# Side-chain changes in a minibinder against a Dps family protein

The starting design was a 71-residue helical minibinder, modelled with its first and fourth helices lying against a DNA-binding ferritin-like protein (Dps family). All binding verdicts here came from computed assessments of predicted structures, with nothing measured.

Target sequence: MNLIEKVVGDFGDKRRWREYKARVKALPHGYRTTVEALERYLLHFGATDGDIWLSAFDDLADLFERAAADGTPIREIVGSDPADFAETFAANYGGAGWINKERQRLADAVSRAEQREQSEQHDRSDGGDRS

Starting binder: DRRRRLRRALRLMARAFGRRDPPAAARLARLAESDVDIEDVERRAAAYSGDPKSRSLGRALTFVLIIVRNQ

Structure prediction before any mutation:
């Protein structure tokens, strides 16, 4: 079991994934490297729905295949902030949901940290305070 | 210049989507030949992304906006 299959989980169509990877490997080197980097960046978050991501990666391959055929420079596609490109790209595929979930997780984590801080301050401040 | 980039990005997306979603590709090609500006594309991208029947077109237009914004 390779790492990609593990991350994608109970992927209903391992054939589609293999076909996508073959398309990426057939790209000219610079475009291939770019797609692989975007893929790695997106998979880093770990919160993916397999069928949605399959569609997203198929569209990513379509975009870069056509860009390579047309001679569109890579920088013209991904811009000055490839992470922003990747995140905005992902938002199109129900990734708005996962981005909103990540935003909520961050908000929740800060709230929990704040509660712990308040409890620690309360314990420290309340050490001699009896009512 | 920005308008030229917009047209080029729309044509790129029309060709990229041509195999898997011919209706969306046709609409992108028609937009590329029109005098649509960036604000119009933003409005269309938002509208199409909110409708499951047009999500593919909404995705393509969002890519167009990303490409145009990034120089």
């Amino acid at each position: 079991m390779n790492l990609i299959e593990k991350v994608v989980g109970d992927f209903g169509d391992k054939r589609r994934w293999r076909e996508y990877k073959a398309r990426v490997k057939a790209l000219p080197h610079g475009y291939r490297t770019t797609v692989e980097a975007l893929e790695r960046y997106l998979l880093h978050f770990g919160a993916t729905d397999g069928d949605i991501w399959l569609s997203a990666f198929d569209d990513l391959a379509d975009l870069f295949e056509r860009a390579a055929a047309d001679g569109t420079p890579i920088r013209e596609i991904v811009g000055s902030d490839p992470a922003d490109f990747a995140e905005t790209f992902a938002a199109n595929y129900g990734g708005a949901g996962w981005i909103n979930k990540e935003r909520q997780r961050l908000a929740d984590a800060v709230s929990r940290a704040e509660q712990r801080e308040q409890s620690e301050q309360h314990d420290r401040s309340d050490g001699g305070d009896r009512s | 210049d920005r308008r030229r980039r917009l047209r080029r990005a729309l044509r790129l997306m029309a060709r990229a989507f041509g195999r898997r979603d011919p209706p969306a590709a046709a609409r992108l090609a028609r937009l590329a030949e029109s005098d649509v500006d960036i604000e119009d594309v933003e409005r269309r991208a938002a509208a199409y992304s909110g409708d499951p029947k047009s999500r593919s077109l909404g995705r393509a237009l969002t890519f167009v906006l990303i490409i145009v914004r990034n120089q």

On binder helix 1, L12, M13, A16 and F17 covered a patch formed by target D59, L63, R66 and A67, while R8, R15, R19 and R20 made salt bridges to nearby target acids. On helix 4, F63 and I66 met target F85, T88, F89 and Y93, and binder N70 hydrogen-bonded to the backbone of target V78.

## 1. I67N

Binder I67, on helix 4, rested against target E76. With I67N, affinity was predicted to fall, so the starting design stayed. No reliable bound arrangement emerged. Losing a nonpolar contact may have mattered in this background, but that is only a guess.

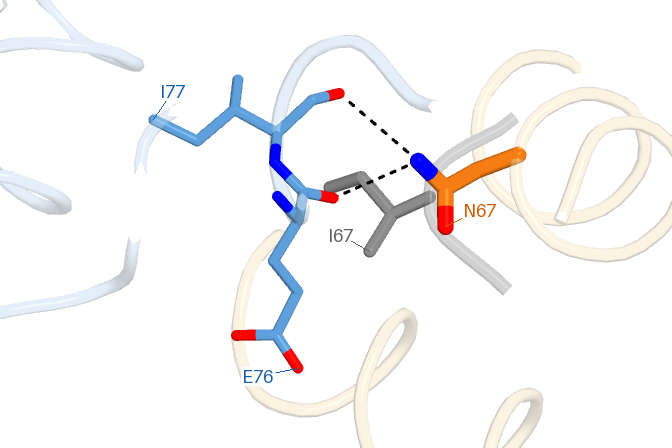
I67N near target E76 and I77, with the old side chain gray, the new one orange and target residues blue. These views use one predicted model apiece and draw its polar contacts as dashes; the discussion ignores those that don't recur across predictions.

## 2. R20M+F63L

Binder R20 formed salt bridges with target D58, D59 and D62, while F63 lay against target F89 and Y93. The calculations placed R20M+F63L below the starting design, and it was dropped. Its position on the target was uncertain. Lost charge pairing, lost aromatic packing or both could have been responsible.

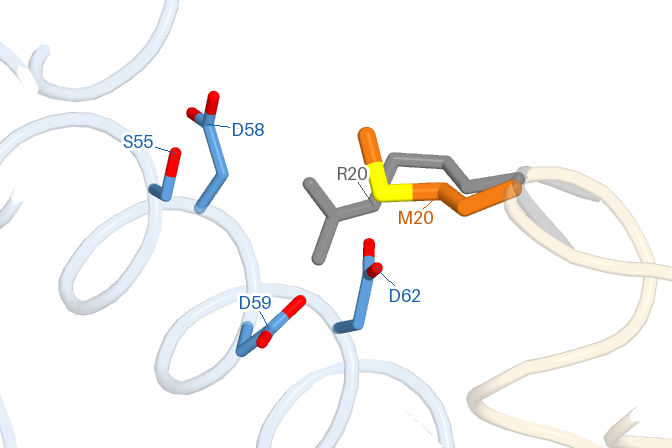
R20M laid onto the earlier design's pose, beside target S55, D58, D59 and D62.

## 3. M13I+T62N

Binder M13 touched target L63, and T62 touched target N92. The M13I+T62N candidate was predicted to bind more tightly and became the best design so far.

I13 only grazed target L63, but N62 hydrogen-bonded to target N92. Binder R59 added a backbone hydrogen bond to that same residue, while R20 lost its hold on target D58. Pairing two asparagine amides plausibly helped, although neither change was tested alone.

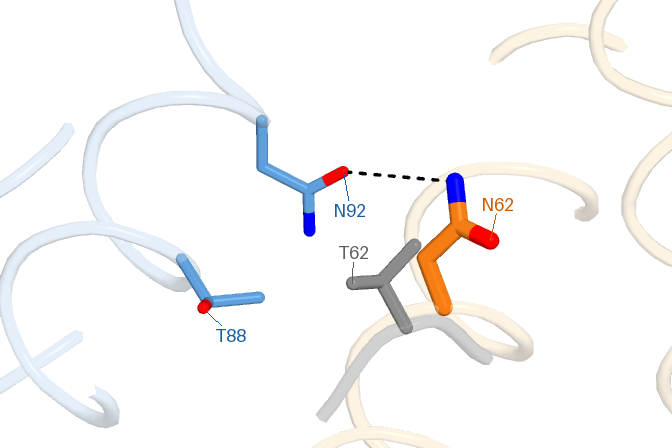
T62N with target T88 and N92.

## 4. L12F+I13V

Binder L12 sat on target L63, R66 and A67, beside the lightly engaged I13. Calculations indicated that L12F+I13V strongly favored complex formation, and both changes were carried forward.

F12 kept the same three partners, and V13 had no lasting contact. Binder A16 and F17 now reached target L63 as well, although Q71 lost its contacts with target E76. The broader ring may have filled the patch better and reseated helix 1, but this pair alone could not assign the credit.

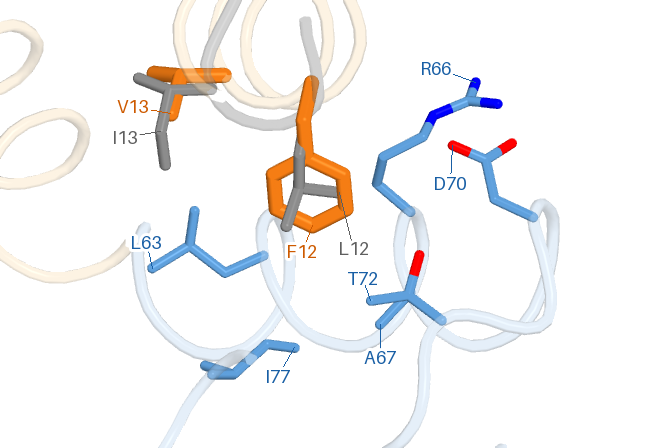
L12F+I13V with target L63, R66, A67, D70, T72 and I77.

## 5. F12L

Binder F12 covered target L63, R66 and A67, and F12L restored leucine while leaving V13 in place. Computationally, this candidate bound far less favorably than the best design so far, so F12 stayed.

Leucine touched the same residues, but binder A16 and F17 came off target L63, and N70 lost its hydrogen bond to the backbone of target I77. New hydrogen bonds elsewhere did not compensate. This isolated position 12 and suggested that the ring also helped other side chains sit well.

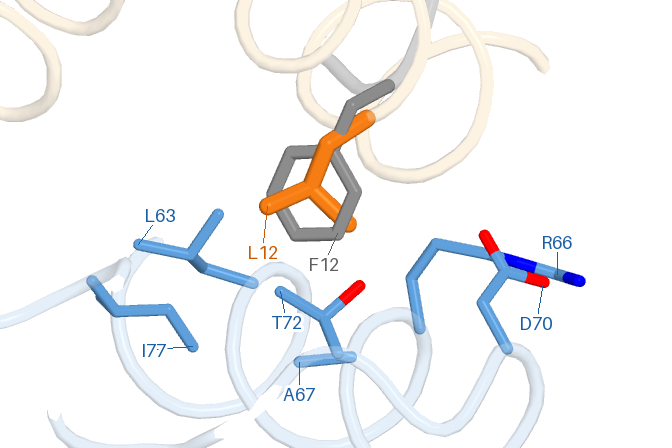
F12L against the target patch around L63, R66 and A67.

## 6. I66F+I67N

Binder I66 lay on target F85 and T88, and I67 just brushed target E76. With I66F+I67N, affinity was expected to stay about the same, and the pair was not adopted.

F66 extended its reach to target V78 and D84, and N67 hydrogen-bonded to the backbone of target E76. Binder F63 traded target F89 and Y93 for I77 and F85. Gains and losses may have cancelled. Since the background had also changed since candidate 1, this did not prove that F66 rescued N67.

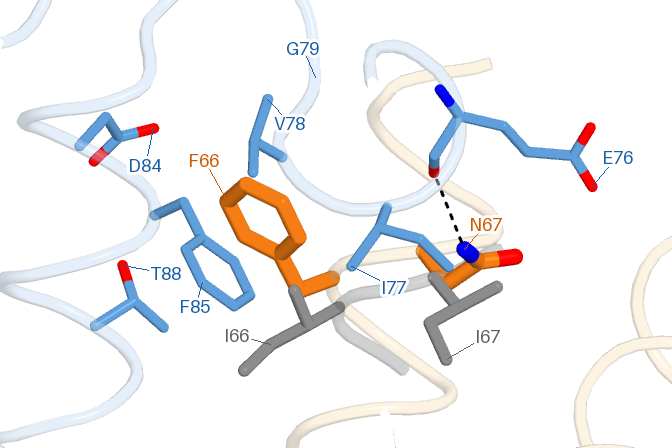
I66F+I67N with target E76, V78, D84, F85 and T88.

## 7. R8Y+R59H

Binder R8 made marginal contact with target E76, while R59 leaned on target N92 and Y93. The prediction put R8Y+R59H far below the best design so far, and both arginines stayed.

Y8 hydrogen-bonded to target T72. H59 kept both partners and hydrogen-bonded to the backbone of target N92, so the contacts did not explain the drop. Removing two positive charges opposite an acidic surface was one possible cause.

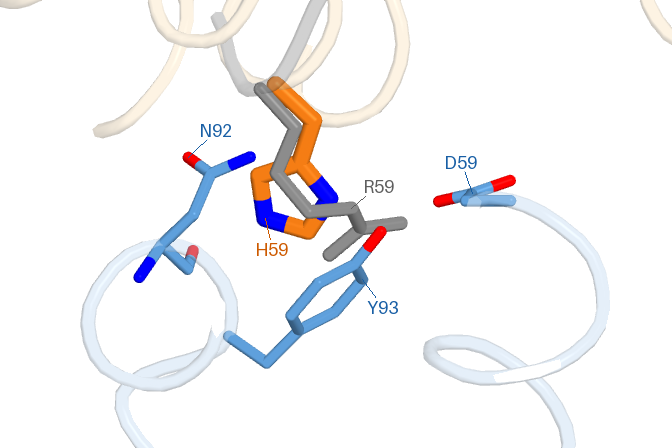
R59H with target D59, N92 and Y93.

## 8. S56H

Binder S56, on helix 4, had no consistent contact with the target. The S56H candidate was predicted to bind about as tightly as the best design so far and was not kept. Histidine found no partner either, probably because this position lay outside the interface.

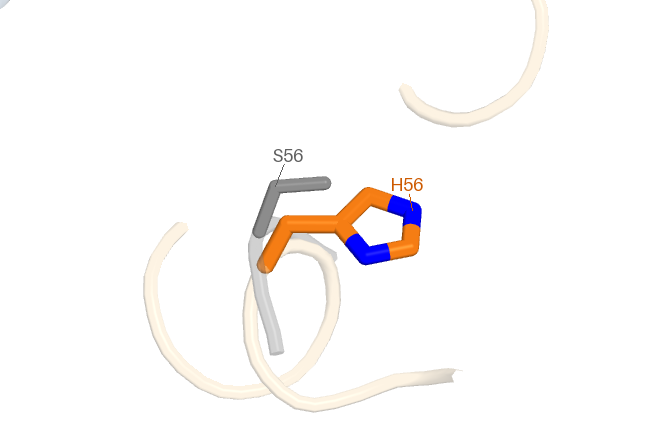
S56H, with no target residue near enough to draw.

## 9. R15A+R69V

Binder R15 formed a salt bridge with target D70 while lying against the like-charged target R66. Binder R69 paired with target D84. Calculations indicated that R15A+R69V disfavored complex formation, and it was set aside.

A15 still touched target R66, but V69 had no stable partner. Giving up both salt bridges apparently cost more than relieving the repulsion returned.

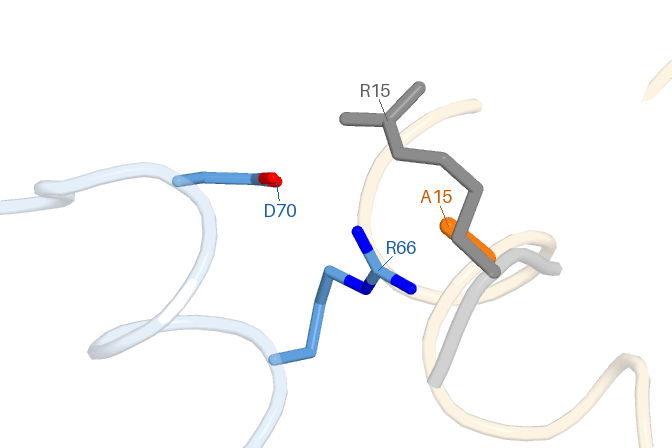
R15A with target R66 and D70.

## 10. N70Y

Binder N70 nestled against target I77 and G79 and hydrogen-bonded to the I77 backbone. In the model, N70Y bound much less favorably than the best design so far, so asparagine stayed.

Y70 kept target G79 and hydrogen-bonded to target D84, and binder R69 gained a bond to target T88. However, position 70 no longer held target I77. A short amide probably suited this exposed backbone, where a target helix gave way to a loop, better than a long aromatic side chain.

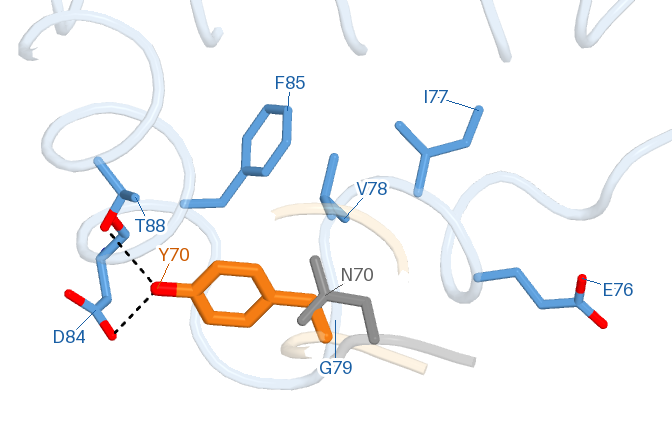
N70Y among target residues including I77, G79 and D84.

## 11. F12L+I38V

Binder F12 rested on target L63, R66 and A67, whereas I38, on helix 3, had no regular target contact. With F12L+I38V, predicted affinity fell sharply, and neither change was kept.

L12 retained those partners and V38 gained none. Binder F17 again lost target L63, and N70 lost target I77. Judging by candidate 5, removing the ring was probably enough to explain the result.

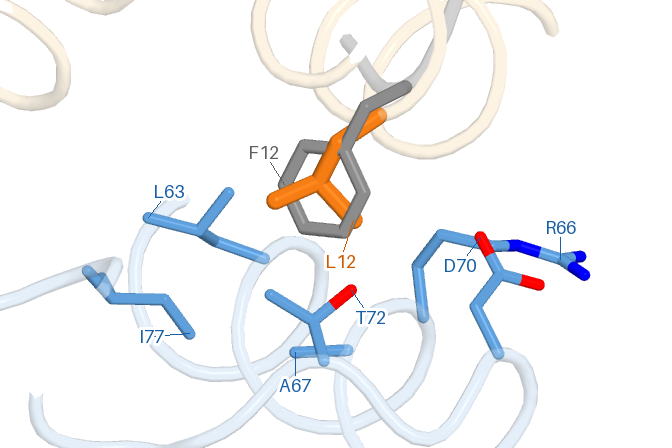
F12L with target L63, R66, A67 and I77.

## 12. R8E+F63Y

Binder R8 skimmed target E76, and F63 sat among target D59, L63, F89 and Y93. The calculations ranked R8E+F63Y far below the best design so far, and it was discarded.

E8 made no persistent contact. Y63 kept its neighbors and added hydrogen bonds to target D59 and Y93, so the contacts offered no clear cause. Burying a hydroxyl could have been costly, as could reversing a charge near an acidic surface.

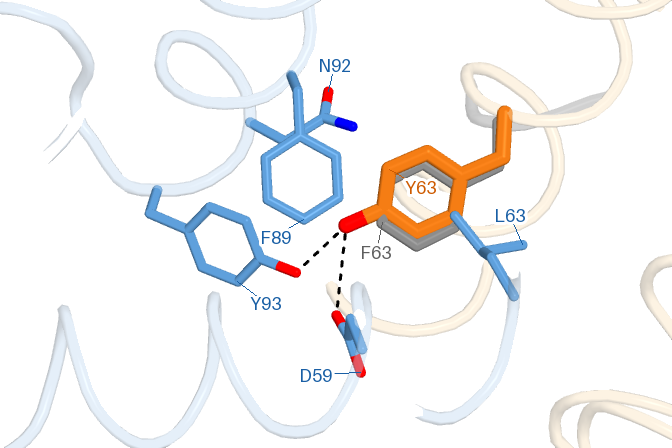
F63Y with target D59, L63, F89, N92 and Y93.

## 13. R8E+F12L

Binder R8 lay at the fringe of target E76, one helical turn from F12 on target L63, R66 and A67. The R8E+F12L candidate was predicted to bind far less tightly and was not retained.

E8 put a negative charge near target E76. L12 kept its patch, but binder F17 and N70 lost target L63 and I77, respectively. Repulsion may have contributed, although F12L alone had already produced a large loss.

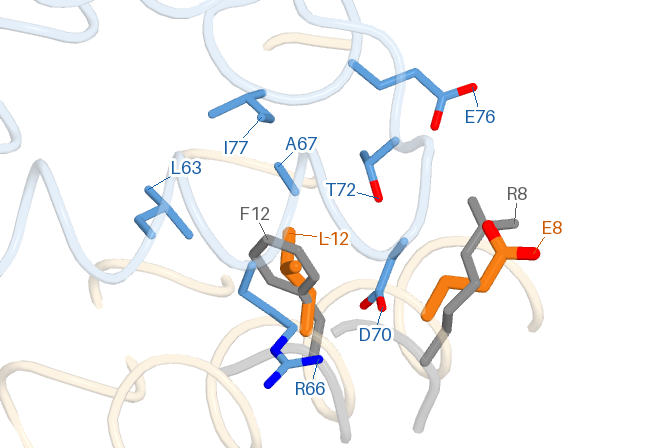
R8E+F12L with target L63, R66, A67 and E76.

## 14. A60L

Binder A60, on helix 4, had no sustained contact with the target. Calculations indicated that A60L favored complex formation, making it the best design so far.

L60 did not engage the target either. Instead, binder F12 reached target I77, and R20 gained packing against target D62 and a hydrogen bond to the backbone of target D58. The effect was presumably indirect: leucine may have adjusted the binder's internal packing and thus the placement of helix 1.

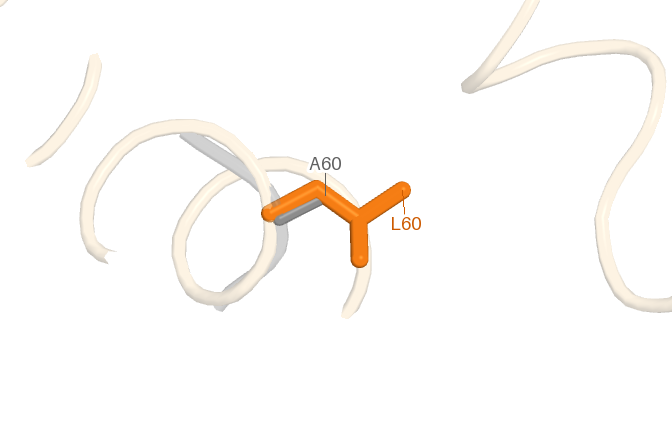
A60L, with no target residue close enough to show.

## 15. A16K+R59V

Binder A16 tucked against target L63 and R66. Binder R59 formed a salt bridge with target D59 and lay along target N92 and Y93. Computationally, A16K+R59V bound far less favorably than the best design so far and was rejected.

No dependable complex was obtained. Lysine may have crowded a tight site beside a positive target residue, and valine lacked arginine's charge and reach.

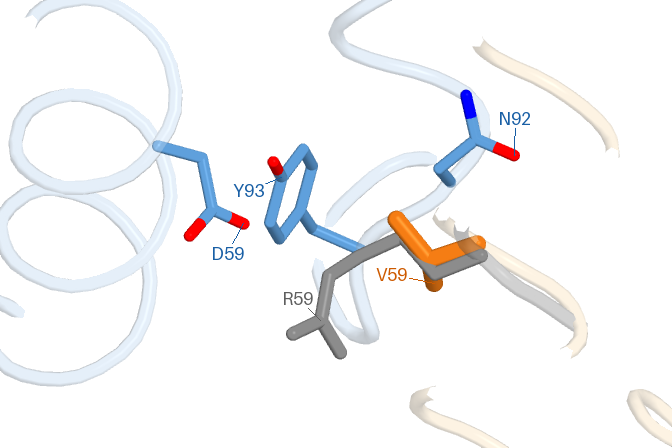
R59V laid onto the earlier design's pose, beside target D59, N92 and Y93.

## 16. F17V+I66R

Binder F17 contacted target D59, D62 and L63, while I66 contacted target F85 and T88. With F17V+I66R, affinity was expected to drop steeply, so both original residues stayed.

The binder could not be placed with confidence. Shrinking one hydrophobic side chain and making another charged plausibly weakened both contact helices, though their separate shares were unknown.

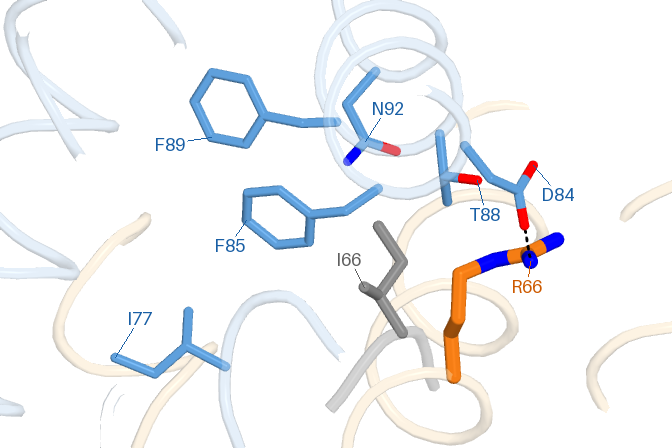
I66R among target residues including D84, F85, T88 and F89.

## 17. F12L+G18A

Binder F12 now spanned target L63, R66, A67 and I77, while G18, also on helix 1, had no lasting partner. The prediction placed F12L+G18A far below the best design so far, and it was dropped.

L12 fell short of target I77, and A18 gained no contact. Binder A16 and F17 lost target L63, and N70 lost its bond to the target I77 backbone. The resemblance to candidate 5 pointed to the missing ring.

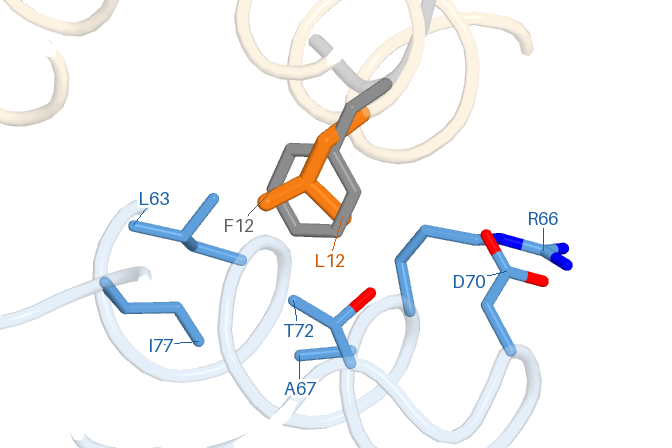
F12L beside target L63, R66, A67 and I77.

## The final design and what this target wants

The overall best was candidate 14, which carried L12F+M13V+A60L+T62N relative to the start. It was predicted to bind far better than the starting design, with a confidently modelled interface.

Final binder: DRRRRLRRALRFVARAFGRRDPPAAARLARLAESDVDIEDVERRAAAYSGDPKSRSLGRLLNFVLIIVRNQ

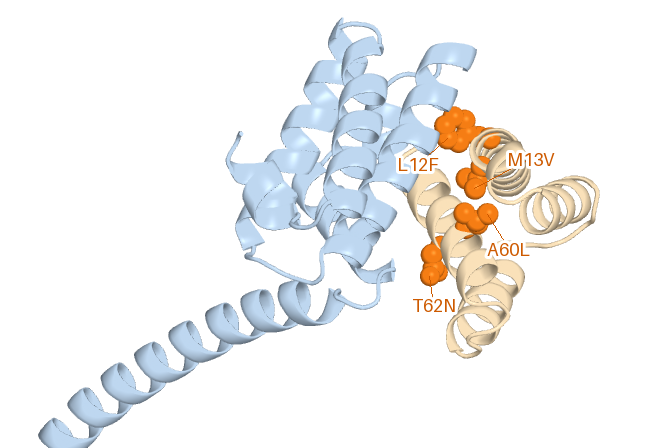
The whole final complex, with the target pale blue, the binder pale orange and side chains that differ from the start as orange spheres.

The predictions favor a hydrophobic center shared between two binder helices. The clearest preference is phenylalanine over leucine at binder position 12, covering target L63, R66, A67 and I77. A small A16 and an aromatic F17 complete the packing around target L63. On helix 4, nonpolar F63, I66 and I67 meet target F89, F85 and I77, respectively. Leucine at binder position 60 helps without a direct contact.

Around that center, the favored design uses short amides: binder N70 for the backbone of target I77, and N62 for target N92. Binder arginines 15, 20 and 59 pair with the target acids D59, D62 and D70. Support for positions 15, 16, 17, 20, 59, 62, 63 and 66 comes from paired changes, so those preferences are less certain.

The predictions argue against shrinking binder F12 or putting a bulky ring at N70. More tentatively, they disfavor removing arginines that face the acidic surface or placing charge in the hydrophobic center. Extra hydrogen bonds alone are a poor guide, since several candidates gained them while their predicted binding fell sharply.